Mutating a minibinder against a Variovorax RNase H type-1 domain-containing protein

The target is an RNase H type-1 domain-containing protein from an unclassified Variovorax.

Target sequence: MARLPRALQAHPLAQLLGKLLRFNDLDQPHVWSAYRACRRTARRGMTESSVEQLTTDLYERIVGGRPYDAVVLGAKLAQAFTLIKLRQAGAAGRHQRALAKEGFHLVRMQLRERLGMRSAENVPFVRFGSPDAQPAHLAWSDGAVRGGRAAVAFLVHGAVGTPALQAAQASHTTNALEAELEAALLCLDAMLAAGIRRARLHVDALGVLRAFQGKLALKFCVLEAQLLRMAGEFHHLEVRLVPRAFNDGADRLAAALLAREPKTH

Starting binder: SMEENKQQLFETIQQLFPLMEKVLRKQGGVFDLRKLDPEDRAEMQRLLRRLLDLLIAMKSDPKDIDQVRQFMREAS

In silico complex, binder last:
Amino acid sequence: MARLPRALQAHPLAQLLGKLLRFNDLDQPHVWSAYRACRRTARRGMTESSVEQLTTDLYERIVGGRPYDAVVLGAKLAQAFTLIKLRQAGAAGRHQRALAKEGFHLVRMQLRERLGMRSAENVPFVRFGSPDAQPAHLAWSDGAVRGGRAAVAFLVHGAVGTPALQAAQASHTTNALEAELEAALLCLDAMLAAGIRRARLHVDALGVLRAFQGKLALKFCVLEAQLLRMAGEFHHLEVRLVPRAFNDGADRLAAALLAREPKTH
Amino acid sequence: SMEENKQQLFETIQQLFPLMEKVLRKQGGVFDLRKLDPEDRAEMQRLLRRLLDLLIAMKSDPKDIDQVRQFMREAS
């Protein structure tokens, strides 16, 4: 959200840099985000503890739905940058360079171990439509209940990271899972209305994933049926379970609505 | 190699964005390459020259190469 100030986004130099990233497959936000996390750790120092913390962070990104290849590319670029900078320091940087090299190696080894290295399909998700299609939009939905009030929100991004659609609205439910299901439904409906047929939806509630699997309790059967019907209208839809920390954008939209005092009619 | 150039391109761009943000803050919300203070001008020229060398080595679009040359003139 606060990646680059609006005044810079329009400047010809910023636009050229963005084009160069895109042409070289470096414009994926997950590459940049993983790169920055790895660089912060390397600057603080690669120790047994910081290696474990970084490995956990990268693991949670991947199981949270970030593409494995993008996260690993970000880490590889961060390693390359770190080693180049330390090589430029000459003999003064020799020890630190060896530690960084070993630290990044350990991060990759531990990450592979946690992932089982059997396939990227260890990430929990449900797929609808053609398995050969690729998502063209990324989406997030969240429902929140606080103090007897509920709000639902979503955001949808195109490939370049600018939100294509977003909304937040009050909900009549007082049930947290119902709010989550309504948020997902609102998101799918908005995408279909906008002509989006290839997408990935991220949710942070297991019950929503189960709804897309047809596995919810009978009391949710109407919402479940609506979700499954709408999912069937996509050429390609992935629904992925992510940790709440990777659903922050939608969460903030819902929370902002709930933080306001209710308006009178 | 092309892969090394790609990695250095990413690193150079990753350094350029924070410098541009710093300059934006110093210039009160306007970004003008012609009004850099001496320290920022030196760093901008260093990064733009590295970018130019990379684009030439990668045989990038001549229009992009020319655009970088124009930015370097503006920042001189």

All structures and effects on binding described here come from computer prediction, not from laboratory measurement.

Q: With the starting binder as the reference, what do F10Y and L24E in its first helix do?

A: They are predicted to be tolerated, and the reference stays. Binder F10 lies against target L26, W32, Y35 and L77, while tyrosine keeps only W32. Glutamate still reaches target P5 and L8 as leucine did, perhaps through its nonpolar stem.

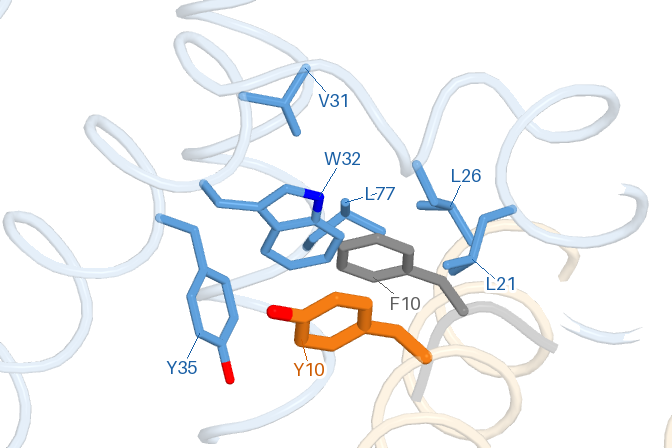
F10Y near target L26, W32, Y35 and L77, with the old side chain gray, the new one orange and target residues blue. These views use one predicted model apiece and draw its polar contacts as dashes; the text follows the consensus of the predictions, so the two can differ.

Q: How does a variant with F10I and F17I, both in the first helix, compare?

A: It ranks worse. Binder I10 retains only target L26, and I17 keeps target L4 but loses A14 and L17. Isoleucine is hydrophobic too, but probably too short to span the surfaces the rings cover.

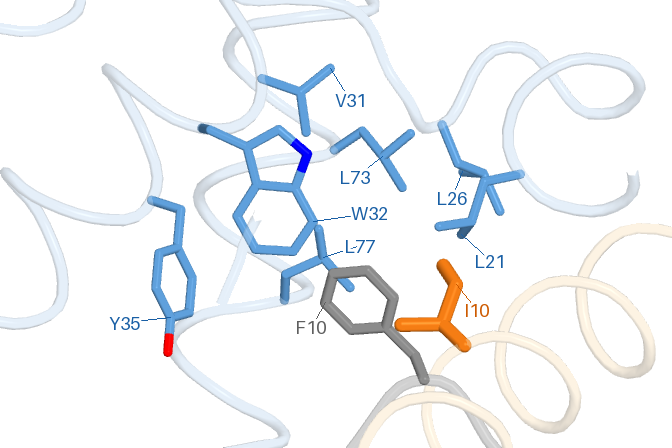
F10I with target L26, W32, Y35 and L77.

Q: What follows from Q7M in the first helix and D64S in the third?

A: Predicted binding is far stronger, and this variant becomes the reference. Binder Q7 touches target L77 and A80, whereas methionine reaches W32, Y35, L77 and F81, a largely aromatic patch that should suit a flexible nonpolar chain. At binder position 64, a hydrogen bond replaces the salt bridge to target K19. Neither mutation is tested alone, so the credit cannot be divided.

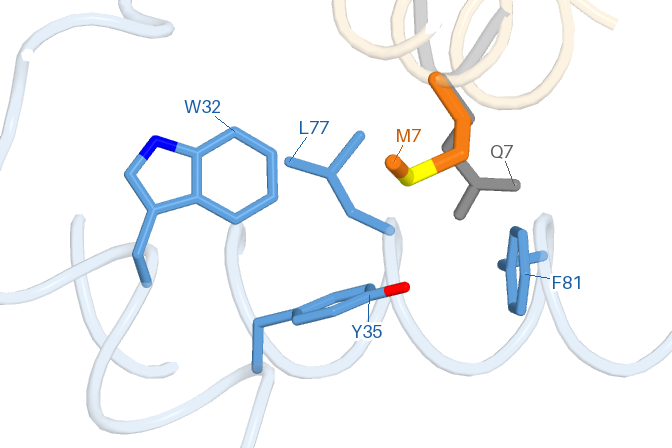
Q7M with target W32, Y35, L77 and F81, the old binder overlaid on the new pose.

Q: What about K6H in the first helix, with F31L in the following loop?

A: The pair is predicted to be very damaging. Histidine keeps lysine's contact with target N24 and adds a hydrogen bond. Leucine stays on target H11, gaining a backbone hydrogen bond, but loses L8. The new bonds may not make up for the lost packing.

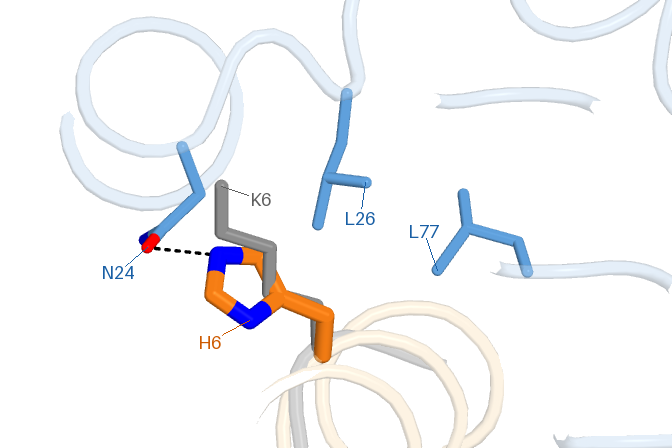
K6H with target N24, L26 and L77, the old binder overlaid on the new pose.

Q: How do M20L in the first helix and L51R in the second fare?

A: The variant ranks far worse, and its position on the target cannot be modelled reliably. In the reference, binder M20 nestles against target L8, L13 and A14, and binder L51 meets target L20. Branching at the first site or a charge at the second could disrupt this nonpolar fit.

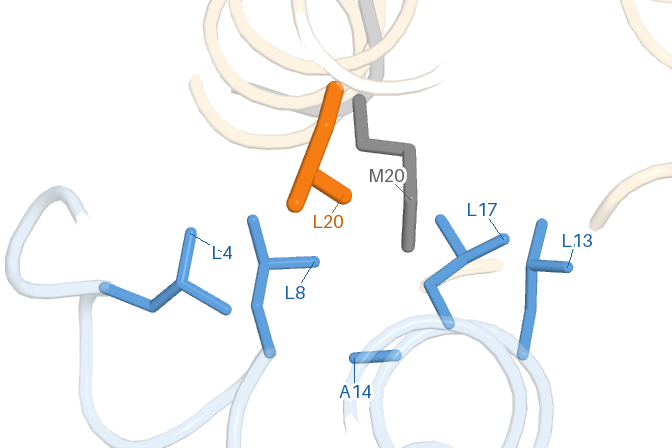
M20L with target L8, L13 and A14, the variant overlaid on the earlier pose.

Q: What happens with E21K in the first helix and L51M in the second?

A: Predicted binding is about the same, so neither is kept. Lysine holds glutamate's contact with target P5 and adds L4, suggesting that the sign of the charge matters little. Methionine shifts from target L20 to L17, preserving a hydrophobic contact.

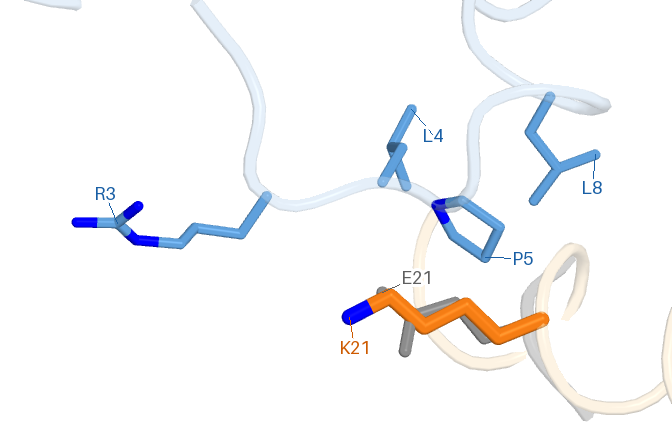
E21K with target R3, L4, P5 and L8.

Q: What is the effect of L9V and E21F in the first helix?

A: They are predicted to destabilize the complex greatly. Binder L9 contacts target N24, while the shorter valine only grazes L26. Phenylalanine adds target L8 to P5, but elsewhere binder E4 loses its salt bridge to target R87.

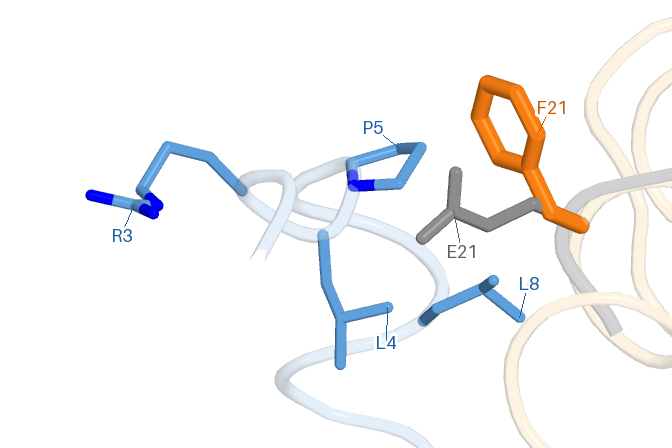
E21F with target R3, L4, P5 and L8.

Q: And L9R with E21L, at the same positions?

A: This is a far poorer predicted binder. Arginine hydrogen-bonds to target N24 and leucine covers target P5 and L8, but the binder shifts, parting its E4 from target I84 and R87. As in the previous variant, either losing binder L9 or making position 21 hydrophobic could be responsible.

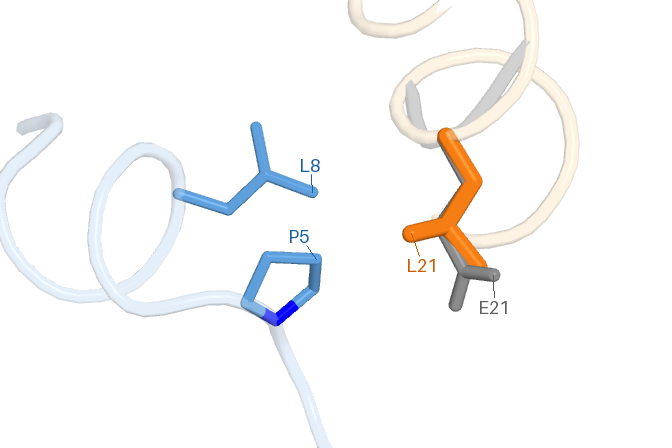
E21L with target P5 and L8, the old binder overlaid on the new pose.

Q: What do E3F, at the start of the first helix, and F31R in the loop do?

A: Predicted binding is much weaker. Binder position 3 leaves target K76 for L77, A80 and I84, while arginine keeps target L8 and H11 and hydrogen-bonds to the backbone of A7. However, binder E4 loses its salt bridge and M7 loses target L77, so the new ring may displace useful contacts.

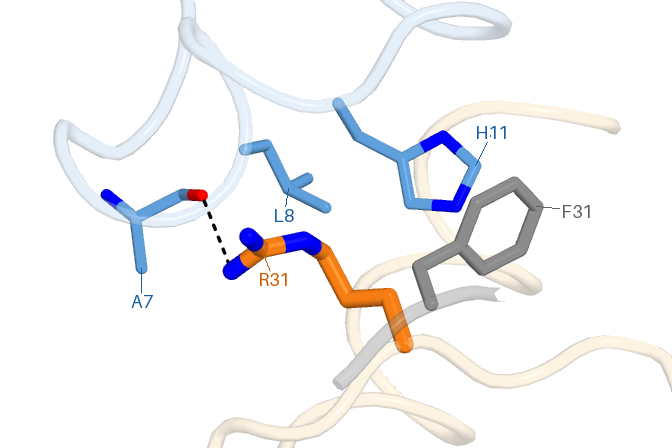
F31R with target A7, L8 and H11.

Q: How does F10L fare with D61N, in the loop before the third helix?

A: It ranks far worse. Leucine keeps target W32 but gives up L26. Neutral asparagine loses aspartate's salt bridge to target K19, and binder S64 loses its hydrogen bond to that lysine too. Both the smaller side chain and the missing charge plausibly contribute.

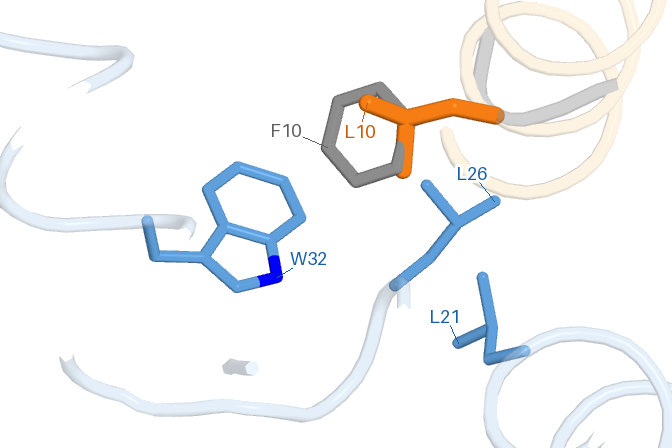
F10L with target L21, L26 and W32, the old binder overlaid on the new pose.

Q: What comes of L16A and E21R in the first helix?

A: They are predicted to be tolerated, leaving the reference unchanged. Alanine only brushes target L17, where leucine sits firmly, so that contact seems dispensable. Arginine stays on target P5, again suggesting that binder position 21 accepts long side chains of either charge.

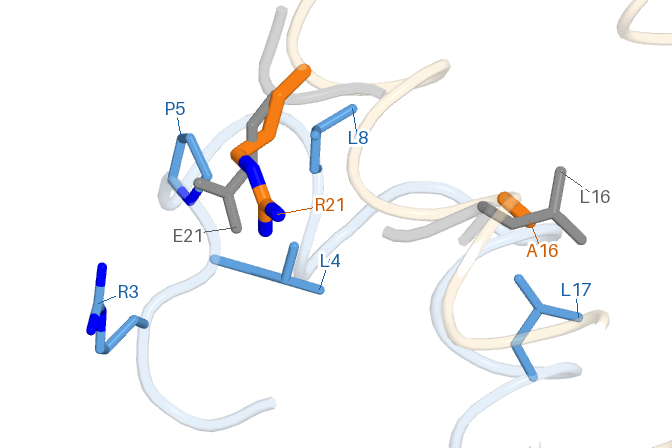
E21R and L16A with target L4, P5, L8 and L17.

Q: What if E3F is paired with F31L?

A: The variant ranks worse. Binder F3 again covers target L77, A80 and I84, while E4 again loses target R87 and M7 loses target L77. Leucine here retains target L8 and H11. The drop is smaller than with E3F and F31R, suggesting that this site prefers leucine to arginine.

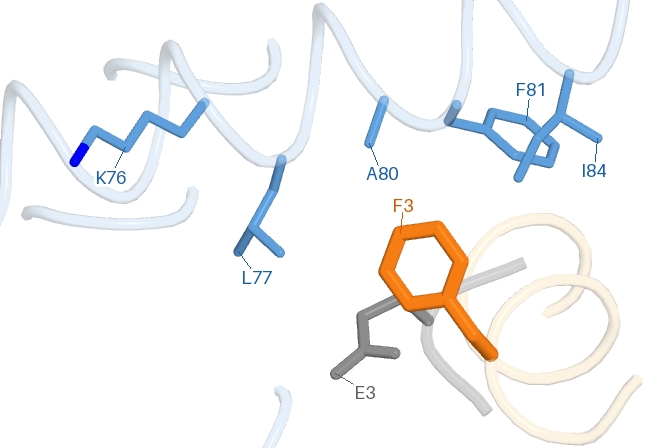
E3F with target K76, L77, A80 and I84.

Q: And E3K with F31A?

A: These are predicted to be very damaging. Lysine loses glutamate's contact with target K76, possibly through charge repulsion. Alanine keeps only a backbone hydrogen bond to target H11, without the ring's packing on L8 and H11. Binder M7 also comes away from target W32 and Y35.

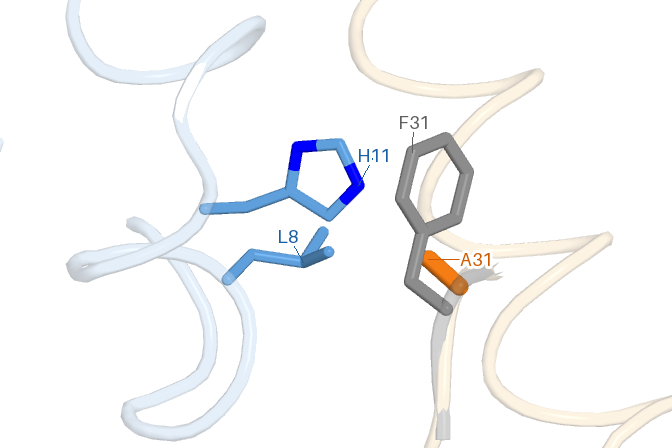
F31A with target L8 and H11, the old binder overlaid on the new pose.

Q: How do E4Y and K6H, early in the first helix, compare with the reference?

A: They make a much poorer predicted binder. Binder E4 rests on target I84 and pairs with R87, whereas tyrosine finds no lasting partner. Histidine touches target N24 and L26. The lost charge pair is a plausible cause, although K6H also appears in an earlier large drop.

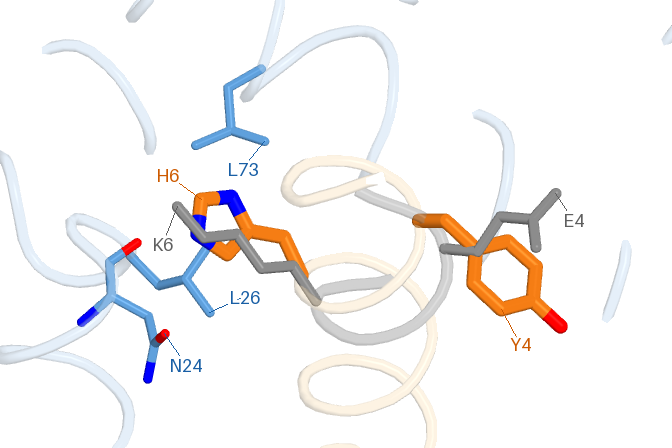
K6H and E4Y with target N24, L26 and L73, the old binder overlaid on the new pose.

Q: What happens with F10Y and F17Y in the first helix?

A: The pair is predicted to be advantageous and becomes the reference. Binder Y10 keeps phenylalanine's contacts with target L26 and W32. Binder Y17 holds target L4 and L17 and trades A14 for A2. Tyrosine preserves the ring and adds a polar tip, which may suit the target's N-terminal loop, but neither mutation is isolated.

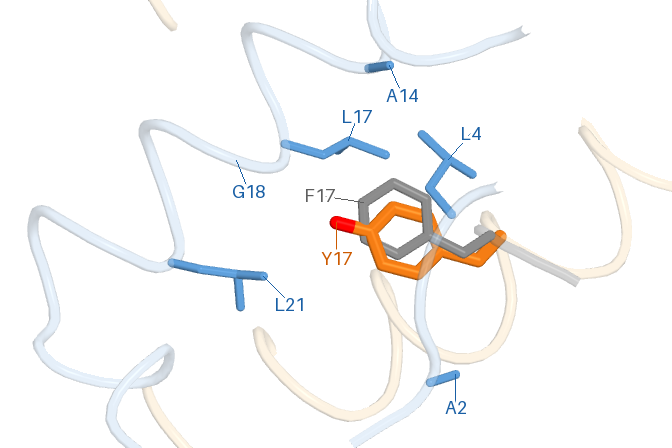
F17Y with target A2, L4, A14 and L17.

Q: What do L9K and L24W in the first helix do?

A: Predicted binding is far weaker, with no dependable placement on the target. In the reference, binder L24 fits against target A7 and L8, where tryptophan may be too bulky. Binder L9 only skims target L20, N24 and L26, so its contacts say little about why lysine might hurt.

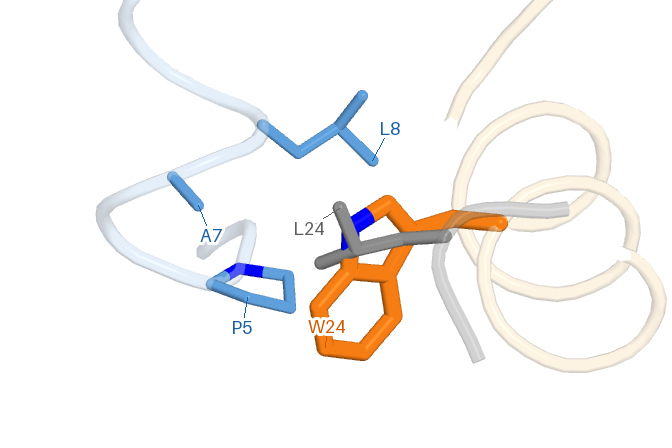
L24W with target P5, A7 and L8.

Q: How do E4Q and L24F in the same helix fare?

A: The variant ranks worse. Glutamine keeps target A80 and I84 but loses the salt bridge to R87. Phenylalanine adds target P5 to leucine's A7 and L8. Either the missing charge or the larger side chain could explain the drop.

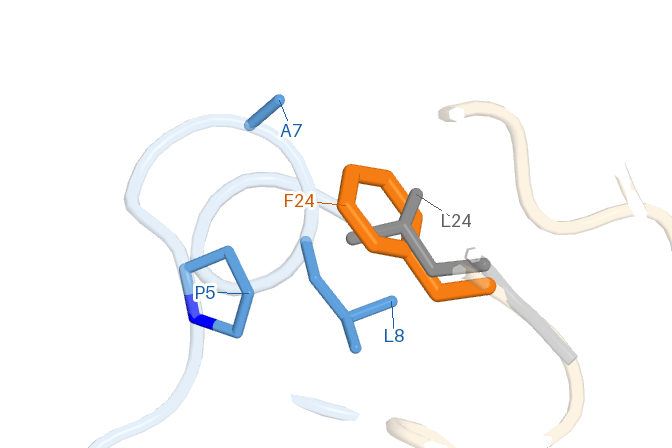
L24F with target P5, A7 and L8.

The best design carries Q7M, F10Y, F17Y and D64S. It ranks far better than the starting binder, and its interface is predicted with confidence.

Final binder: SMEENKMQLYETIQQLYPLMEKVLRKQGGVFDLRKLDPEDRAEMQRLLRRLLDLLIAMKSDPKSIDQVRQFMREAS

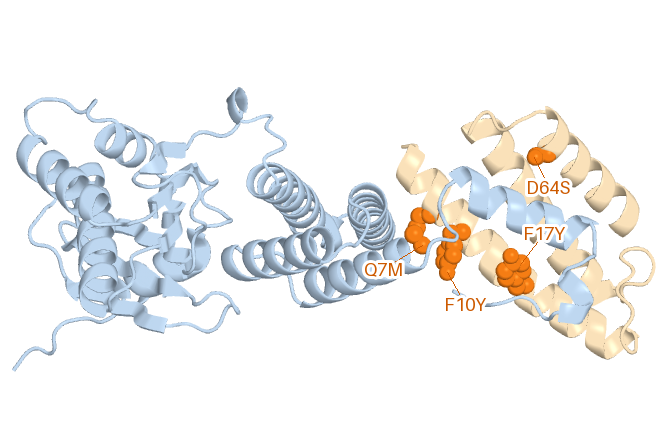
The final complex, with the target pale blue, the binder pale orange and the mutated side chains as orange spheres.

The predictions favor a binder whose first helix lays nonpolar side chains along the target: methionine at 7 against target W32, Y35 and F81, an aromatic ring at 10 on target L26 and W32, another at 17 on target L4 and L17, and methionine at 20 on target L8, L13 and A14. Binder F31 extends this surface over target H11. Acidic binder residues E4 and D61 pair with target R87 and K19, and serine serves at 64. There is latitude for alanine at binder position 16, lysine or arginine at 21, glutamate at 24 and methionine at 51.

The predictions discourage shrinking the binder's rings at 10, 17 or 31, neutralizing E4 or D61, replacing E3, K6 or L9, placing arginine at 51, or putting large rings at 21 or 24. Because every variant carries paired mutations, these preferences are inferences, and added contacts alone do not ensure stronger predicted binding.